The target is the bacterial small ribosomal subunit protein bS20.

Target sequence: MANIKSAKKRINQTNRRSEINKSRRSQIRSGIKNLHSLILNKKKEESRKKFLSIESALSKAVSKGIFKKNTASRVISRLSGKLKKISQ

Starting nanobody (VHH), numbered sequentially along the chain: DVQLVESGGGLVQPGGSLRLSCAYSGSFSRVDETDWYRQAPGKERELVAGISNYEILGADSTNYADSVKGRFTISRDSAKNTVYLQMNSLKPEDTAVYYCNAYLRAGGRYGDYWGQGTQVTVSS

Predicted structure:
Amino acid sequence: MANIKSAKKRINQTNRRSEINKSRRSQIRSGIKNLHSLILNKKKEESRKKFLSIESALSKAVSKGIFKKNTASRVISRLSGKLKKISQ
Amino acid sequence: DVQLVESGGGLVQPGGSLRLSCAYSGSFSRVDETDWYRQAPGKERELVAGISNYEILGADSTNYADSVKGRFTISRDSAKNTVYLQMNSLKPEDTAVYYCNAYLRAGGRYGDYWGQGTQVTVSS
Repeated sequence: MANIKSAKKRINQTNRRSEINKSRRSQIRSGIKNLHSLILNKKKEESRKKFLSIESALSKAVSKGIFKKNTASRVISRLSGKLKKISQ
Repeated sequence: DVQLVESGGGLVQPGGSLRLSCAYSGSFSRVDETDWYRQAPGKERELVAGISNYEILGADSTNYADSVKGRFTISRDSAKNTVYLQMNSLKPEDTAVYYCNAYLRAGGRYGDYWGQGTQVTVSS
């Protein structure tokens, strides 16, 4: 009885963690899309602020194993380059 | 030895439509982003639309400059190694040379690649 209840509790905790990680992925994806839009429309200060937020969120997501480090680095590098082009 | 080739430009009346194509050829393994830029005479090149397909996005993600939003649609056909820019409701201010730019991996490295450009002229 106790082992069955403990196993059900672990299953429920795993399901909640999976849903939290799904939400984190979705928020990062929406954030990246928003930053691309801000850059395309030359919103320099909004883009800079959003870039810092995404960089932090991606770093946390990489440390939690949600995204691979190399992919996050490519995204950050590309967005940084586009952001610099607004200043020019 | 990666090449990007734009096509589909031409002369069109205001309100008309054109579809631009950007075809990738050569030895490459992964295209992360493709963007359309345009440059009108005497103006700086400007970013118009982009499509991203990083694995963390889960699906293609598109973005547009406000000046073209609702009129232009960017899309990708990975089977044909081609990105399209469908341009509807064209206006004289859309007259420009249109360039595609890709962020892709070739020879184990990611780099920026540009096409030669295709002229779009919107005139009555």

The structures and outcomes here all come from computer prediction, and no binding was measured.

## Candidate 1: Ser52 to Lys

Swapping the binder's Ser52 to Lys in CDR2 is predicted to be neutral. The serine only grazes the target's His36. With lysine, the binder adopts a different pose that puts the new positive charge near the target's Arg24, an unpromising pairing. The starting design remains the current lead.

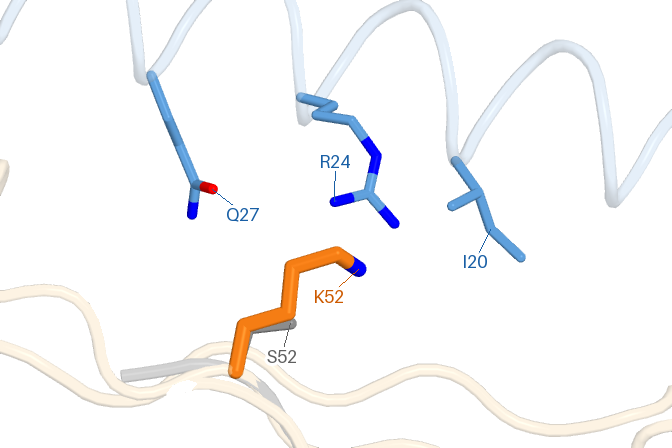
Ser52 to Lys with the old binder overlaid on the new pose, showing the old side chain in gray, the new one in orange and target Ile20, Arg24 and Gln27 in blue. The close-ups each come from a single predicted structure, whose polar contacts are dashed; a bond that most other predictions lack is treated as absent in the text.

## Candidate 2: Tyr54 to Arg

Tyr54 to Arg, also in CDR2, ranks worse than the current lead and is dropped. The tyrosine lies against the target's Arg74 and Val75, while the variant has no reliable pose. Placing a positive charge beside Arg74 may be the problem.

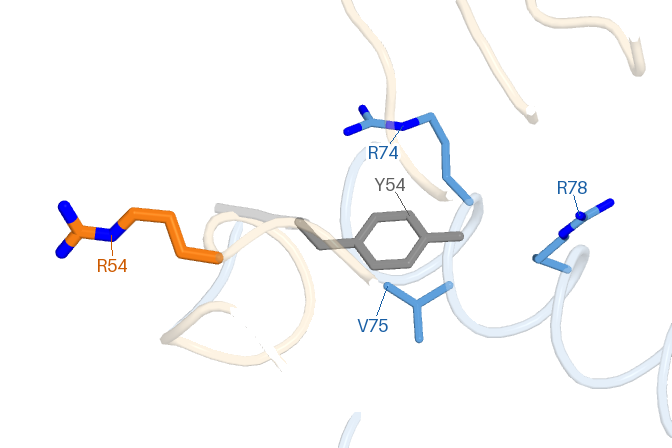
Tyr54 to Arg, overlaid on the earlier pose, with target Arg74, Val75 and Arg78.

## Candidate 3: Glu33 to Leu

Glu33 to Leu in CDR1 is expected to reduce affinity sharply and is not kept. The glutamate hydrogen bonds to the target's His36, rests against Arg78 and forms salt bridges with Arg78 and Lys82. Leucine can offer none of these polar interactions, which probably explains why the model cannot place the variant with confidence.

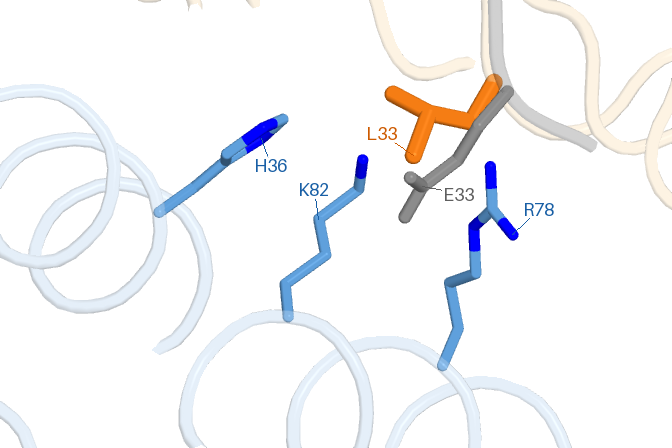
Glu33 to Leu, with target His36, Arg78 and Lys82.

## Candidate 4: Tyr110 to Leu

With Tyr110 to Leu in CDR3, the design comes out behind in the prediction, so the tyrosine stays. It both lies against the target's Arg74 and hydrogen bonds to it. Leucine lacks the flat ring and hydroxyl that suit an arginine partner, and the variant's pose is uncertain. Hydrophobicity alone seems insufficient here.

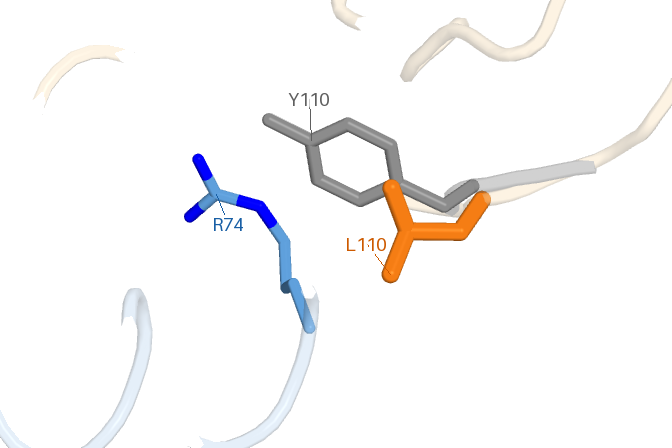
Tyr110 to Leu, overlaid on the earlier pose, with target Arg74.

## Candidate 5: Asp35 to Asn

Asp35 to Asn in CDR1 ranks better and becomes the current lead. The aspartate forms salt bridges with the target's Arg78 and Lys82, whereas asparagine only brushes Arg78. Binder Tyr54 also loses its contact with target Arg74, binder Asn63 with Leu40, and binder Asn101 its hydrogen bond to Arg78.

These losses do not explain the gain. One possibility is that a second acid is unfavorable so close to the binder's Glu33, which already pairs with the same target residues.

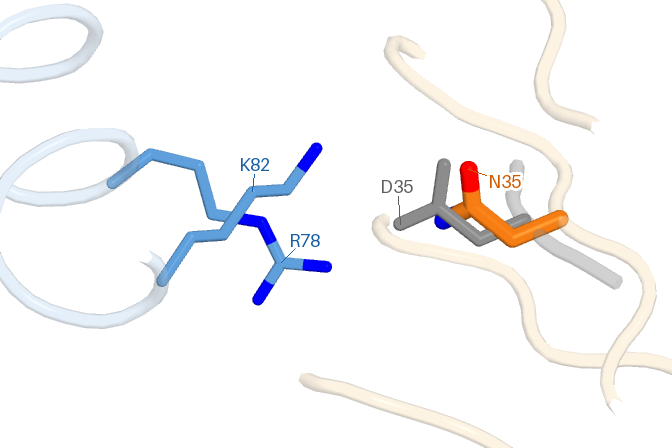
Asp35 to Asn, with target Arg78 and Lys82.

## Candidate 6: Tyr103 to Glu

Tyr103 to Glu in CDR3 is predicted to be deleterious and is discarded. The tyrosine sits against the target's Arg78, and glutamate keeps that contact while adding a salt bridge. Since the design still falls behind, this position may benefit more from a broad aromatic surface than from an opposite charge.

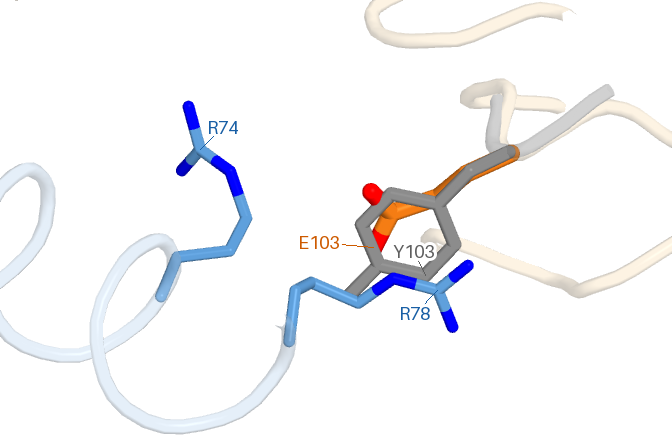
Tyr103 to Glu, with target Arg74 and Arg78.

## Candidate 7: Gly50 to Arg

Changing Gly50 to Arg in CDR2 ranks far worse, leaving the current lead in place. The glycine has no consistent contact with the target, and the arginine variant cannot be docked reliably. Repulsion from the nearby target Lys82 is a plausible cause.

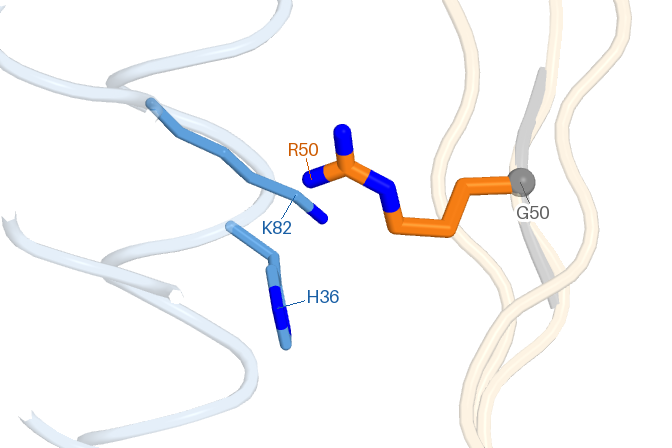
Gly50 to Arg, overlaid on the earlier pose, with target His36 and Lys82.

## Candidate 8: Gly50 to Phe

Gly50 to Phe ranks about level with the current lead and is not carried forward. Where glycine makes no lasting contact, the ring reaches the target's His36 and Leu40. Binder Asn35 and Asn63 gain hydrogen bonds to target Lys82 and His36 respectively, and binder Ile56 meets target Leu58.

The added contacts bring no net benefit. They do show room for a large side chain, suggesting that arginine's difficulty is its charge more than its size.

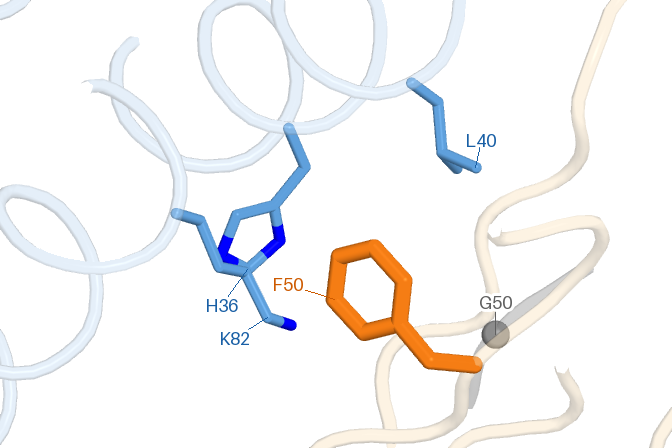
Gly50 to Phe, with target His36, Leu40 and Lys82.

## Candidate 9: Glu33 to Gln

Glu33 to Gln comes out far behind in the prediction and is set aside. In the current lead, the glutamate rests on the target's Arg78 and pairs with both Arg78 and Lys82. Glutamine has nearly the same shape and can still hydrogen bond, yet no dependable pose emerges. Together with the leucine result, this points to the negative charge as the key feature.

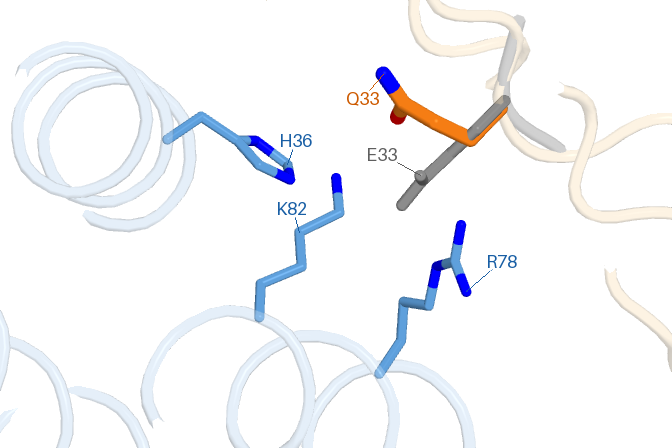
Glu33 to Gln, overlaid on the earlier pose, with target His36, Arg78 and Lys82.

## Candidate 10: Tyr103 to Trp

Tyr103 to Trp is expected to enhance affinity, and the swap joins Asn35 in the current lead. Tyrosine covers the target's Arg78, while the larger indole spans Arg74 as well. Binder Tyr54 gains contact with target Ile32 and His36, including a hydrogen bond to the histidine, although binder Asp32 loses its salt bridge to Arg74.

Aromatic faces pair well with arginine side chains. A preference for ring surface would account for both tryptophan and glutamate at this position.

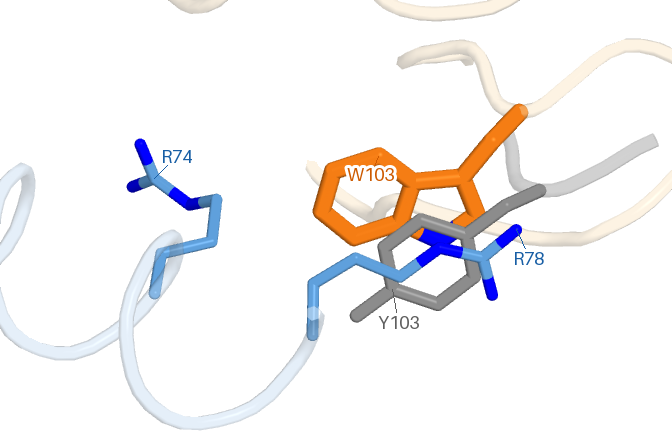
Tyr103 to Trp, with target Arg74 and Arg78.

## Candidate 11: Arg105 to Glu

Arg105 to Glu in CDR3 ranks worse and is not adopted. The arginine sits near the target's Arg74, so reversing its charge removes a likely repulsion, but the glutamate finds no stable partner. Meanwhile, binder Arg30 comes close to Arg74, binder Ile56 touches target Ala72, and binder Tyr54 loses its contacts with target Ile32 and His36. The rearrangement may cost more than the charge reversal saves.

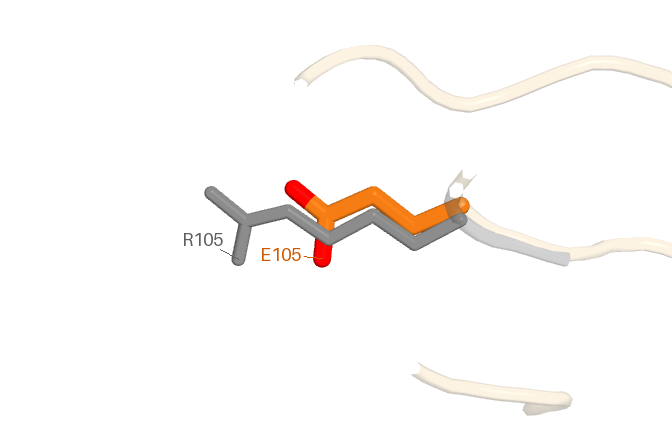
Arg105 to Glu, with the old binder overlaid on the new pose and no target residue near enough to draw.

## Candidate 12: Thr34 to Val, Tyr54 to Pro and Arg105 to Glu

Together, Thr34 to Val in CDR1, Tyr54 to Pro in CDR2 and Arg105 to Glu in CDR3 come out ahead in the prediction, and all three enter the current lead. Position 34 has no lasting target contact before or after. Proline gives up the tyrosine's contacts with target Ile32, His36 and Val75.

The pose shifts, and Glu105 now forms a salt bridge with the target's Arg74. Binder Asp32 pairs with Arg74 and Arg78 and lies against the latter. In exchange, binder Trp103 leaves Arg74 and binder Asp112 loses its salt bridge to Arg78.

No single swap can take the credit. Glu105 alone is unfavorable, so its companions may allow a pose in which its charge becomes useful. The ring at position 54 is evidently dispensable in this combination.

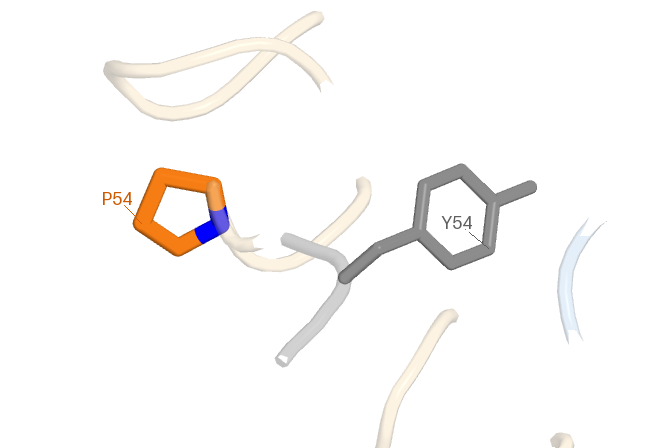
Tyr54 to Pro, with the old binder overlaid on the new pose and no target residue near enough to draw.

## Candidate 13: Glu33 to Leu

In this background, Glu33 to Leu is predicted to be strongly deleterious and is rejected. The glutamate still lies against the target's Arg78 and bridges to Arg78 and Lys82, and the leucine variant again has no trustworthy pose. The newer salt bridges apparently cannot stand in for this anchor.

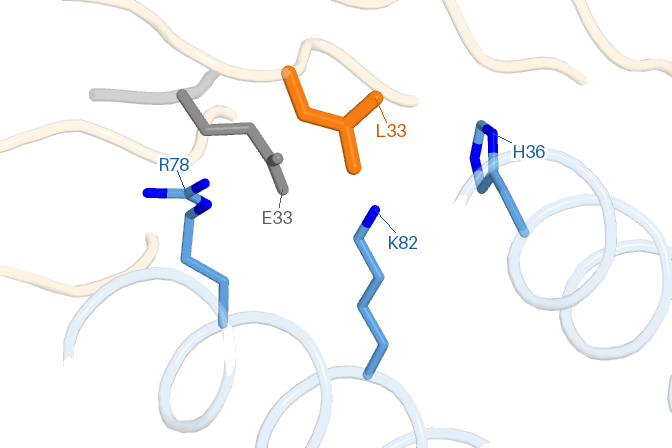
Glu33 to Leu, with target His36, Arg78 and Lys82.

## Candidate 14: Glu55 to Gln

Glu55 to Gln in CDR2 ranks far worse, so the glutamate is retained. Neither side chain holds a steady contact with the target, but binder Glu105 loses its salt bridge to target Arg74. Direct contacts at position 55 do not explain so large a drop. Its charge may act at a distance, or help maintain the pose that lets Glu105 reach its partner.

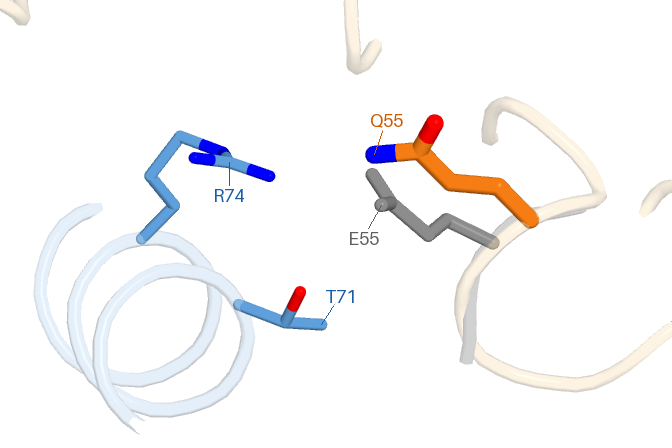
Glu55 to Gln, with target Thr71 and Arg74.

## Candidate 15: Asn35 to Tyr

Asn35 to Tyr is expected to reduce affinity greatly, and the current lead stands. The asparagine makes only glancing contact with the target's Lys82, and the model finds no convincing placement for the tyrosine variant. The ring may be too bulky for this spot near the binder's Glu33.

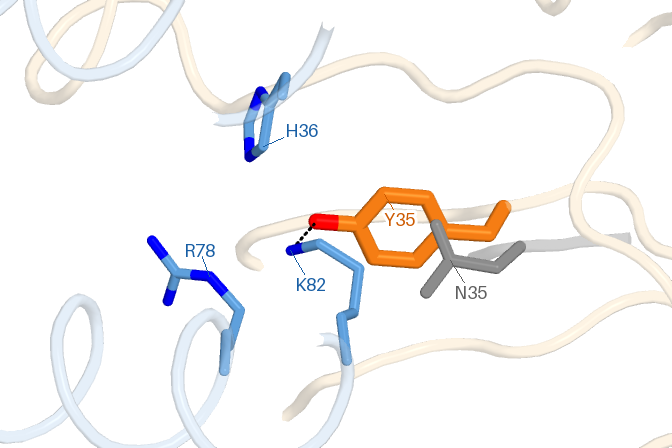
Asn35 to Tyr, with target His36, Arg78 and Lys82.

## Candidate 16: Asn35 to Asp

Asn35 to Asp, which restores the starting residue, comes out far behind in the prediction and is not kept. Aspartate turns a light touch on the target's Lys82 into a salt bridge, and binder Leu57 gains contact with target Ile32. However, binder Glu105 loses its salt bridge to Arg74, and binder Tyr110 loses its contact with Ser77 and its hydrogen bond to Arg78.

Asparagine thus outranks aspartate in both backgrounds. Here the local salt bridge seems to come at the expense of CDR3's fit.

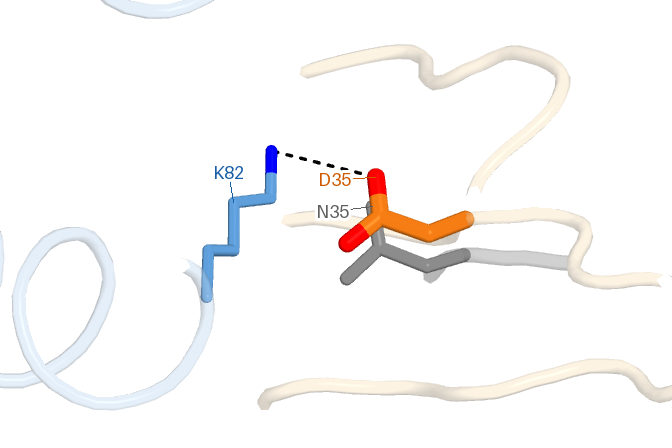
Asn35 to Asp, with target Lys82.

## Candidate 17: Asp32 to Pro

Asp32 to Pro in CDR1 ranks far worse and is discarded. The aspartate forms salt bridges with the target's Arg74 and Arg78, while proline makes no lasting contact. The pose shifts, separating binder Tyr37 from target Lys85 and binder Glu46 from Lys42, and binder Glu33 no longer rests against Arg78.

Binder Ile56, Leu57 and Trp103 gain contacts with target Leu58, Ile32 and Arg74 respectively, without making up the difference. Both the missing charge and proline's constraint on the backbone could contribute.

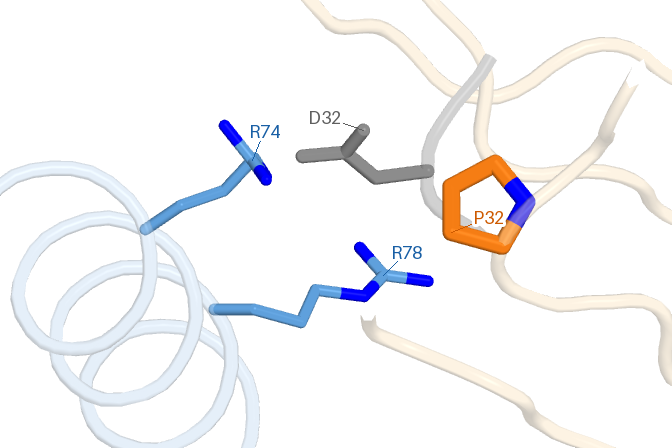
Asp32 to Pro, with target Arg74 and Arg78.

## What the predictions favor

Candidate 12 is the best design overall. It carries Thr34 to Val, Asp35 to Asn, Tyr54 to Pro, Tyr103 to Trp and Arg105 to Glu, ranks far better than the start and has a confidently predicted interface.

Final sequence: DVQLVESGGGLVQPGGSLRLSCAYSGSFSRVDEVNWYRQAPGKERELVAGISNPEILGADSTNYADSVKGRFTISRDSAKNTVYLQMNSLKPEDTAVYYCNAWLEAGGRYGDYWGQGTQVTVSS

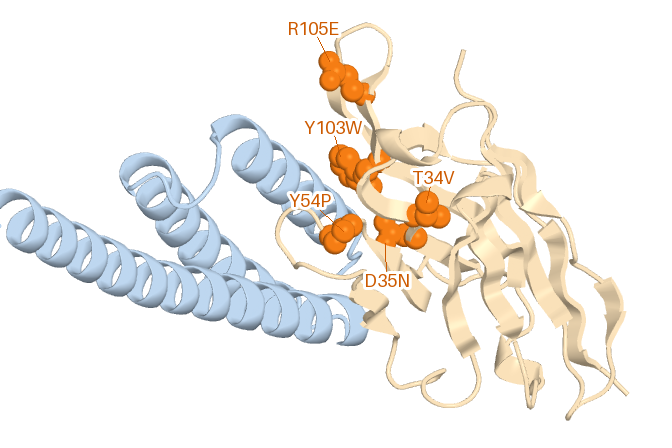
The whole final complex, with the target in pale blue, the binder in pale orange and side chains that differ from the start as orange spheres.

The predictions favor a binder that meets the target's basic helical face, formed by Arg74, Arg78, Lys82 and Lys85, with well-placed acids and aromatic rings. Binder Glu33 has the clearest support, pairing with Arg78 and Lys82. Asp32 engages both arginines, Glu105 reaches Arg74 when accompanied by Val34 and Pro54, and Asp112 pairs with Lys85. Glu55 is worth keeping despite its lack of direct contact. Large aromatics suit binder positions 103 and 110, which cover the target from Arg74 to Gly81.

The framework extends the interface, though no swap tests its contribution. Binder Tyr37 and Trp114 rest on target Lys85, Glu46 pairs with Lys42, Leu47 and Ala65 meet Leu40, Asn63 lies against His36, and Asp66 hydrogen bonds to Asn41.

The predictions argue against removing the acids at binder positions 32, 33 and 55, or putting arginine at 50 or 54. They also discourage adding acid wherever a salt bridge is possible: position 103 does best with tryptophan, and position 35 with a small, neutral asparagine.